# Substitutions in a minibinder against a rhodanese domain

The target is the rhodanese domain of the tRNA sulfurtransferase from Pseudomonas putida.

Target sequence: ALPGQIVIDIRHPDAQEDEPLVLEGIEVQAMPFYAINSKFKHLDPTRQYLLYCDKGVMSRLHAHHLLSEGHANVRVYRP

Starting binder sequence: SKKLSARDIRRLRAFAYLQKQIANKFLPDEVGDPRNGTPEQRELKDEVGAAYAKFFRLMLGGLPFSKRDKARLFDMFMRIVLSN

Co-folded model of the target and the binder:
Amino acid sequence: ALPGQIVIDIRHPDAQEDEPLVLEGIEVQAMPFYAINSKFKHLDPTRQYLLYCDKGVMSRLHAHHLLSEGHANVRVYRP
Amino acid sequence: SKKLSARDIRRLRAFAYLQKQIANKFLPDEVGDPRNGTPEQRELKDEVGAAYAKFFRLMLGGLPFSKRDKARLFDMFMRIVLSN
């Protein structure tokens, strides 16, 4: 991740608590995938968001969906 | 444990339907011969199914329903999400 980009941890809250994602110098927001579809439009559209999950399957799936809905500021994060 | 209401079922079914629509956009269209998928496509479908199963188990585990009701809800979710 680059400075100014925001990582969204889309994992279940239990996974977020058990294995917190902490990235030095990078903002990490918690937003489980069941919340992202309704909340993404309220995020700052001038910022780039990178979706994170354990294996990348759910993050690819939801990034694909958000892109198909017309959002251009979302990609997948791979640590 | 909490009694499973018709409203609870409606909300969870709506969530499953939304997830099915999202997953269908991501996965290859298999209209026609069901044997058209490559091994890689079939593996991806299995991975998506496994990811949803893992997530639903965690989500249901945090809810105050009986084990029997949770098993029924899990089966309903997976049947919907993995259907065409």

All structures and binding outcomes described here are computational predictions, and none has been measured experimentally.

## The contacts around target Phe33, Met58 and Leu61

The first step is Phe26Tyr + Ala51Lys. Phe26, on the binder's first helix, rests against target Arg60, Leu61 and His64, while Ala51, on its second helix, meets target Met58. The pair is predicted to be severely damaging, so the starting design remains the parent, the best design so far. The variant cannot be placed reliably on the target, perhaps because a long, charged lysine does not fit where alanine sat.

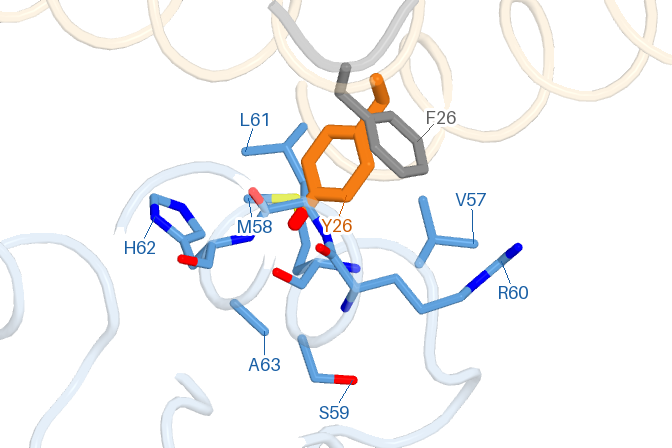
Phe26Tyr is overlaid on the parent's pose near target Arg60 and Leu61, with the old side chain gray, the new one orange and target residues blue. The close-ups each come from a single predicted structure, whose polar contacts are dashed; a bond that most other predictions lack is treated as absent in the text.

Phe55Asp replaces a ring on the second helix that lies against target His12, Phe33 and Tyr34. This substitution is predicted to be strongly advantageous and is carried forward. Asp55 touches only target Phe33, but binder Ala51 gains target Val57, binder Phe56 reaches Phe33 as binder Tyr52 leaves it, and binder Leu58 forms a backbone hydrogen bond with target His12. A small polar residue may let the helix settle more favorably.

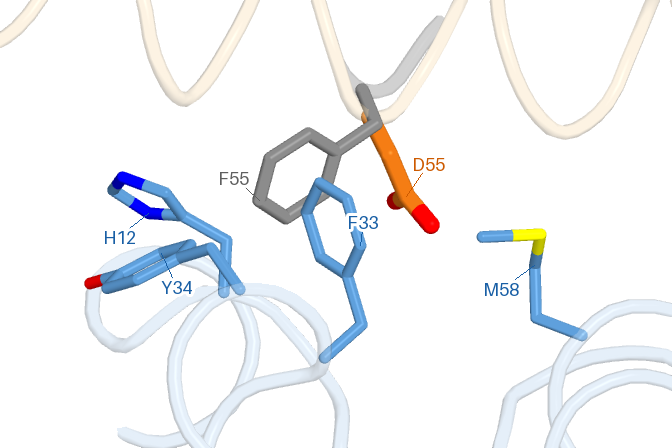
Phe55Asp is shown among target His12, Phe33, Tyr34 and Met58.

Ala51Ser + Asp55Ile alters the alanine against target Val57 and Met58 and the aspartate against target Phe33. Heavy damage is predicted, and no dependable binding arrangement emerges. A hydroxyl may be unwelcome in the nonpolar contact at 51, or a branched hydrocarbon at 55, but this step cannot separate them.

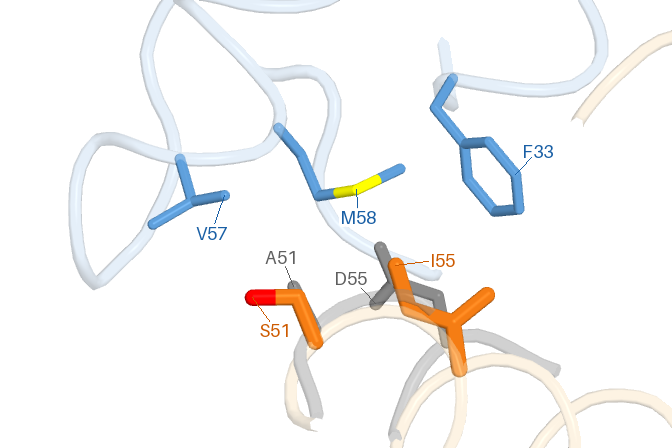
Ala51Ser + Asp55Ile appears beside target Phe33, Val57 and Met58.

Ala51Leu changes only the methyl group facing target Val57 and Met58. It too is predicted to be severely damaging, leaving the binder's placement uncertain. Because leucine is also nonpolar, the likely problem is lack of room.

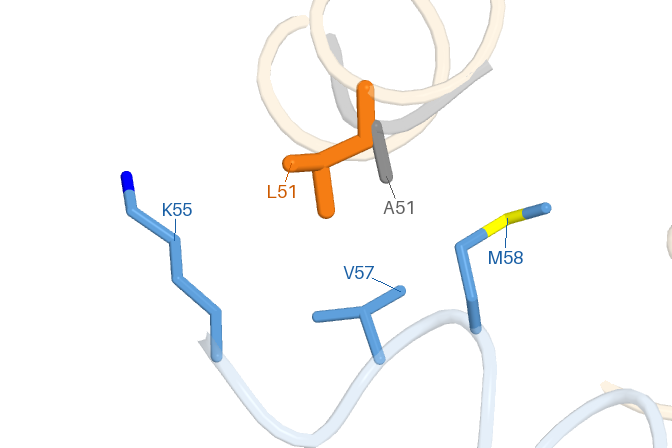
Ala51Leu is drawn with target Lys55, Val57 and Met58.

Phe26Tyr + Ala51Ser revisits the ring on target Arg60, Leu61 and His64, together with the alanine on target Val57 and Met58. The combination is predicted to be damaging. Both positions keep their partners, and Tyr26 adds a hydrogen bond to target Arg60, so the contacts offer no clear explanation. Partly burying either hydroxyl could carry a cost. The survival of this complex hints that Lys51 and Ile55 were the more disruptive members of the earlier pairs.

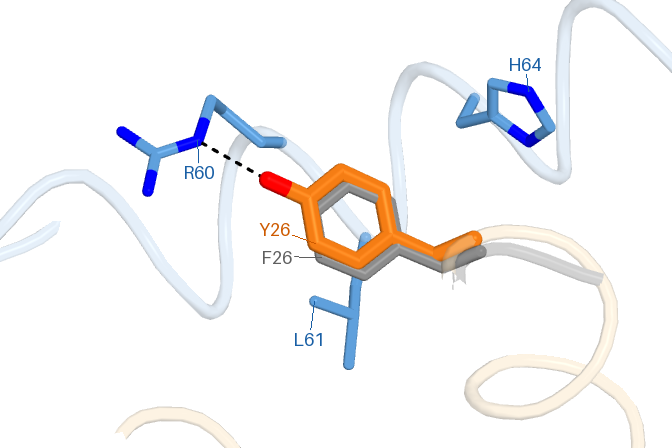
Phe26Tyr is shown against target Arg60, Leu61 and His64.

## The periphery of the interface

Glu40Ala removes a charge from a second-helix position with no lasting target contact. It is predicted to be tolerated, without benefit, and the parent stays unchanged. Alanine is equally detached from the target, which probably explains the indifference.

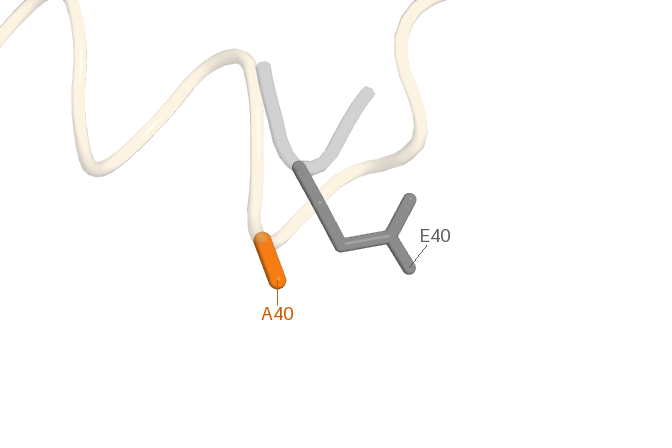
Glu40Ala is shown with no target residue near enough to draw.

Pro28Leu changes a first-helix residue that likewise has no regular partner on the target. The prediction is advantageous, and Leu28 joins the parent. Leucine makes no steady contact itself, but binder Asp29 now packs and hydrogen bonds with target His64, and binder Glu30 forms a salt bridge with target Arg60. In exchange, binder Gln19 and Ile22 leave target Phe33 and His62, respectively, and binder Lys25 loses its hydrogen bond to target His65. Proline cannot donate a helical backbone hydrogen bond, so replacing it plausibly repositions the neighboring acidic residues.

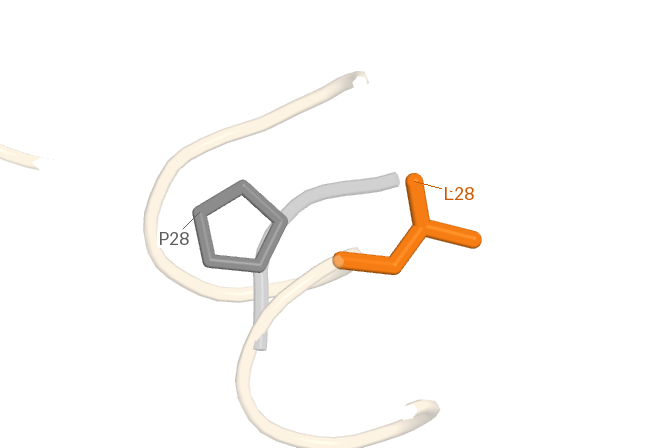
Pro28Leu appears without target residues, none being within drawing range.

Lys3Pro falls in a loop near the binder's amino terminus, where lysine does not engage the target. The substitution is predicted to be neutral and is not kept. Proline also stays clear, and its rigidity probably matters little outside the helices.

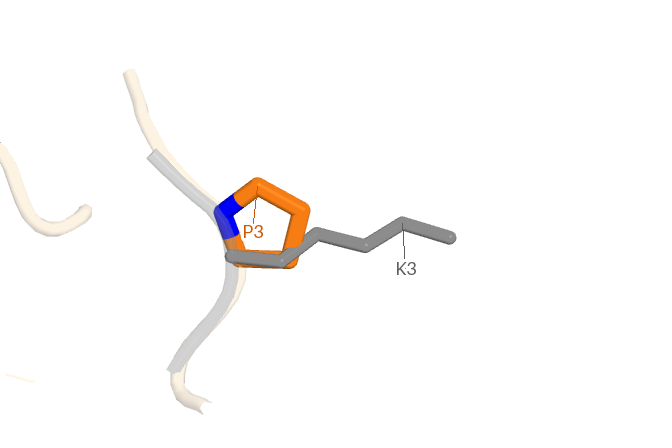
Lys3Pro is pictured with no target residue close by.

## The target His12 patch and the binder's first helix

Asp55Asn + Gly62Asp neutralizes the residue touching target Phe33 and places an acid farther along the second helix, where glycine has no persistent contact. Together they are predicted to be advantageous, and both enter the parent. Asn55 stays on target Phe33, which binder Gln19 also regains. Asp62 hydrogen bonds to target His12, although it approaches the like charge of target Asp14. The new bond, a steadier helix or the lost charge at 55 could each contribute, so neither substitution can be credited alone.

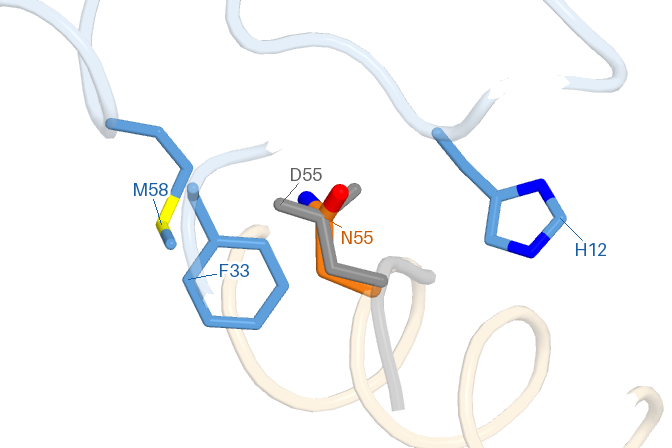
Asp55Asn is shown with target His12, Phe33 and Met58.

Ala23Gln lengthens a first-helix residue that only grazes target Leu61. This step is predicted to be damaging. Glutamine makes the same marginal contact, leaving the loss unexplained.

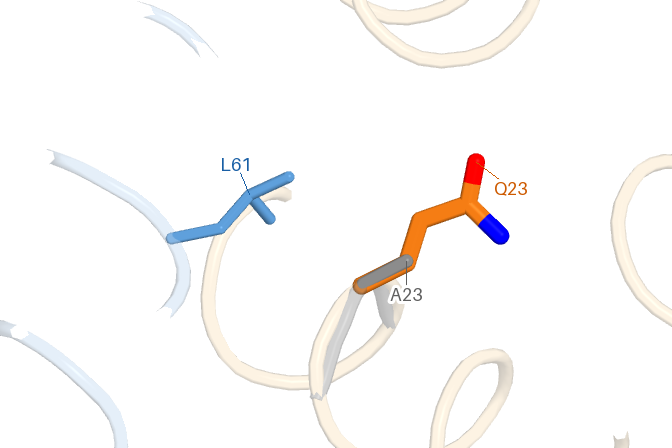
Ala23Gln is drawn beside target Leu61.

Asn55Tyr puts a ring back where asparagine meets target Phe33. Tyrosine is predicted to be tolerated but no better, so the parent retains Asn55. The ring lies against target Arg11, Phe33 and Met58, and the residue hydrogen bonds to target Asp54. Binder Gln19 also gains a hydrogen bond to target His62. These polar interactions may offset the cost of accommodating a bulky side chain.

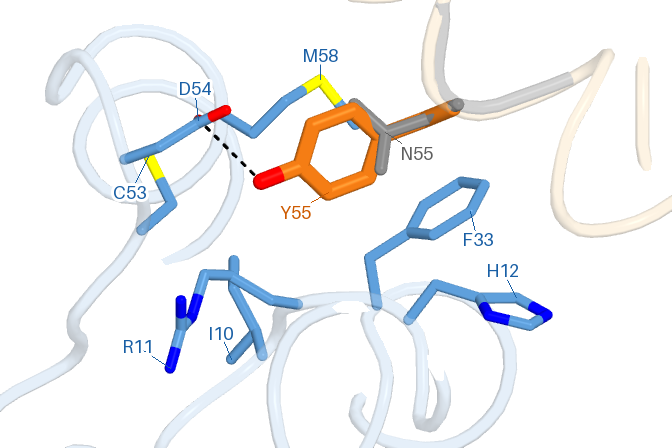
Asn55Tyr appears among target Arg11, His12, Phe33, Asp54 and Met58.

Gln19Val shortens a first-helix side chain that reaches target Phe33. The predicted effect is strongly damaging. Val19 has no stable target contact, although binder Tyr52 and Met59 now meet Phe33 and Tyr52 hydrogen bonds to target His62. Glutamine's reach may matter in this parent, and valine's branching is also less suited to a helix.

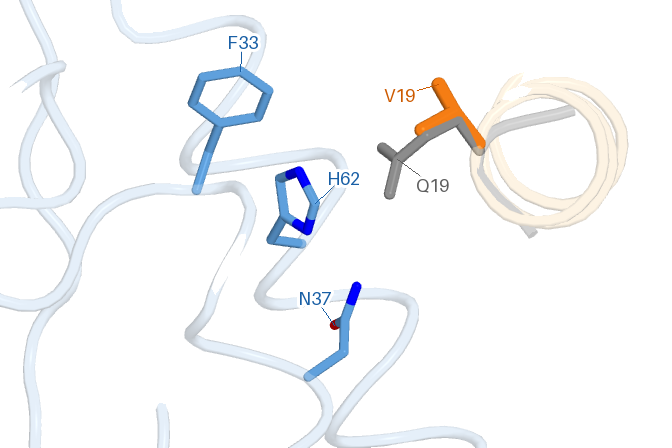
Gln19Val is shown near target Phe33, Asn37 and His62.

## The rim at target Ser68, Val57 and Leu61

Lys25Arg preserves the positive charge of a residue resting on target Ser68. It is predicted to be tolerated, with no gain, and is not adopted. Arginine only brushes target His64 and Ser68, suggesting that lysine's exact packing is dispensable.

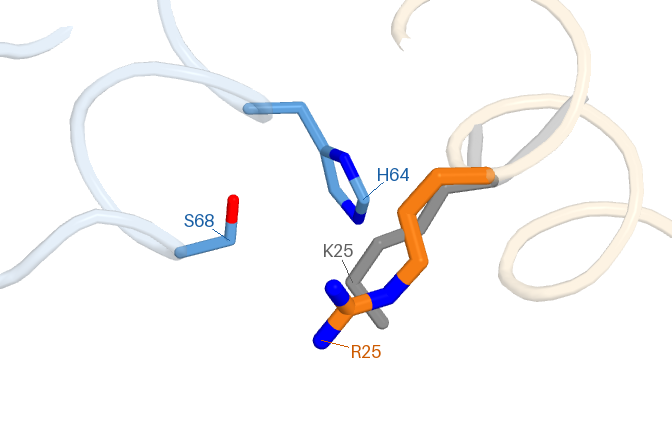
Lys25Arg is drawn with target His64 and Ser68.

Lys25Thr + Leu58Ser changes that same lysine on target Ser68 and the leucine that holds target His12 through packing and a backbone hydrogen bond. Severe damage is predicted. Thr25 contacts target Leu61, His64 and His65, hydrogen bonding to the last, whereas Ser58 loses its hold on the target. Release of His12 is a plausible cause, although the effect of Ser58 is not isolated.

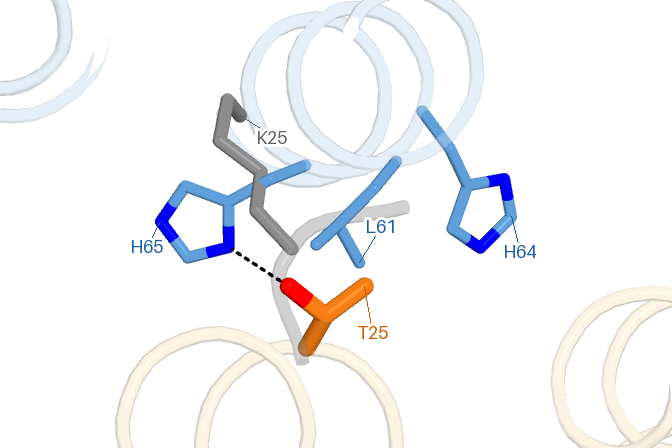
Lys25Thr is shown by target Leu61, His64 and His65, with the old binder overlaid on the new pose.

Glu47Met replaces a second-helix acid that skims target Val57. The change is predicted to make little difference, and the parent stands. Methionine does settle against Val57, but this peripheral nonpolar contact apparently adds little.

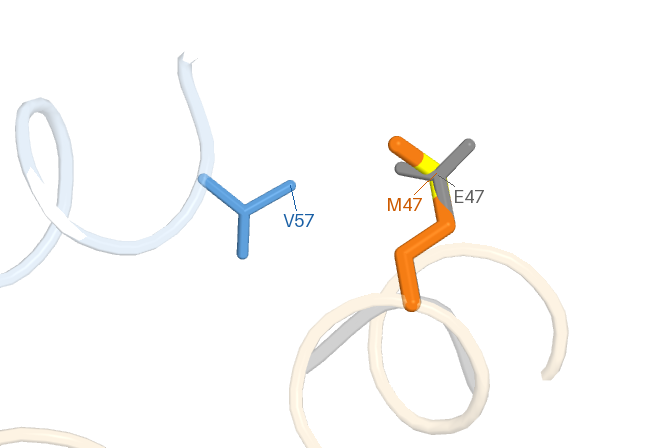
Glu47Met appears next to target Val57.

Ala23Val returns to the alanine at the edge of target Leu61. Valine is predicted to be tolerated, without displacing the parent. Its contact remains slight, while binder Tyr52 gains a hydrogen bond to target His62 and binder Gln19 loses target Phe33. Position 23 may accept a compact nonpolar group more readily than glutamine. The result also suggests that losing the Phe33 contact does not fully explain Gln19Val.

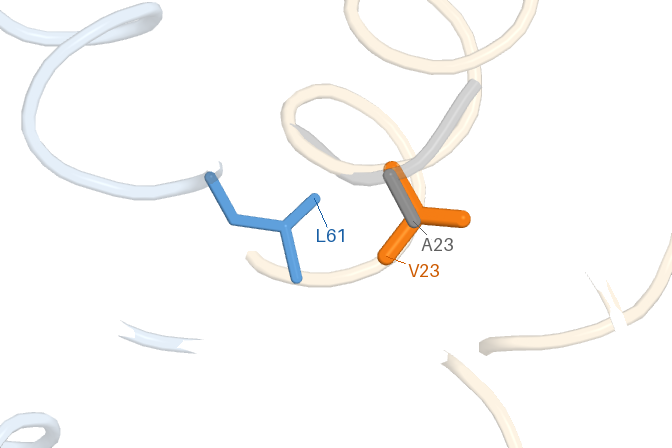
Ala23Val is pictured alongside target Leu61.

## The rings of target His12, Phe33 and Tyr34

Asn55Phe restores the starting residue in place of the asparagine on target Phe33. This reversion is predicted to be damaging. The ring touches target Arg11, His12, Phe33 and Tyr34, but binder Ala51 loses target Val57, and binder Tyr52 replaces binder Phe56 on Phe33, partly undoing the rearrangement seen with Phe55Asp. Since tyrosine is tolerated, the likely liability is bulk without a compensating polar interaction.

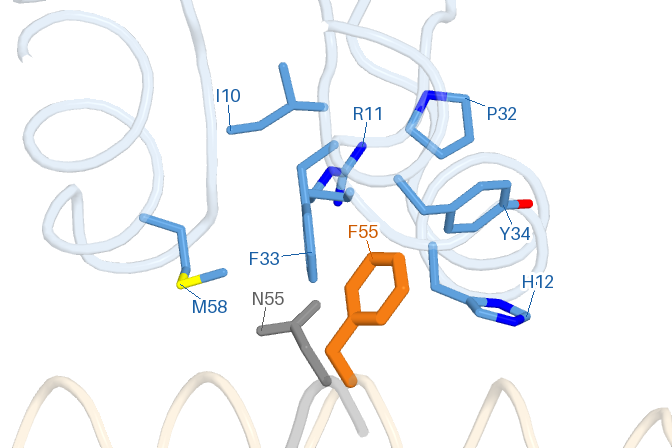
Asn55Phe is shown among target Arg11, His12, Phe33 and Tyr34.

Phe15Met + Leu58Lys replaces the first-helix ring against target Phe33 and Tyr34 and the leucine on target His12. The pair is predicted to be highly damaging. Met15 scarcely reaches target Tyr34, and Lys58 still touches His12 but without the backbone hydrogen bond. Lost aromatic packing, a looser hold on the histidine, or both could be responsible.

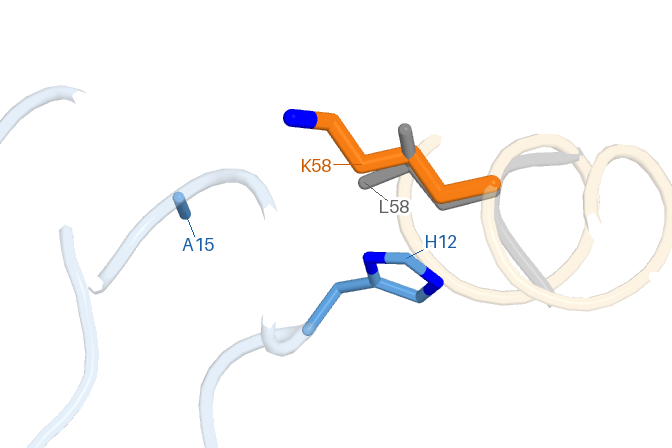
Leu58Lys is drawn with target His12 and Ala15.

## The interface as a whole

The best design carries Pro28Leu + Phe55Asn + Gly62Asp relative to the start. Together these substitutions are predicted to be strongly advantageous, and the interface is modelled with confidence.

Final binder sequence: SKKLSARDIRRLRAFAYLQKQIANKFLLDEVGDPRNGTPEQRELKDEVGAAYAKNFRLMLGDLPFSKRDKARLFDMFMRIVLSN

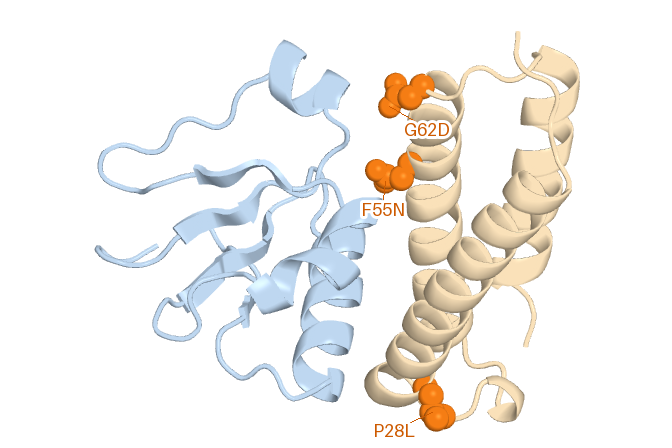
The final complex shows the target in pale blue and the binder in pale orange, with the side chains of Pro28Leu + Phe55Asn + Gly62Asp as orange spheres.

The predictions favor two helices presenting a largely nonpolar face to this target. Binder Phe15, Phe56 and Met59, joined by the long polar Gln19, cover the patch formed by target Phe33 and Tyr34. Binder Ile22, Phe26, Val48 and Tyr52 surround target Leu61, and a small Ala51 fits against target Val57 and Met58. At the edges, binder Leu58 and Asp62 hold target His12, while binder Asp29, Glu30 and Lys54 pair with target His64, Arg60 and Asp54, respectively.

Within the binder, the predictions also favor leucine over proline at 28 and a side chain with a polar group at 55. They disfavor bulk at 51, valine at 19, glutamine at 23 and phenylalanine at 55. Replacing Phe15 or Leu58 also looks unfavorable, although that evidence comes only from paired substitutions.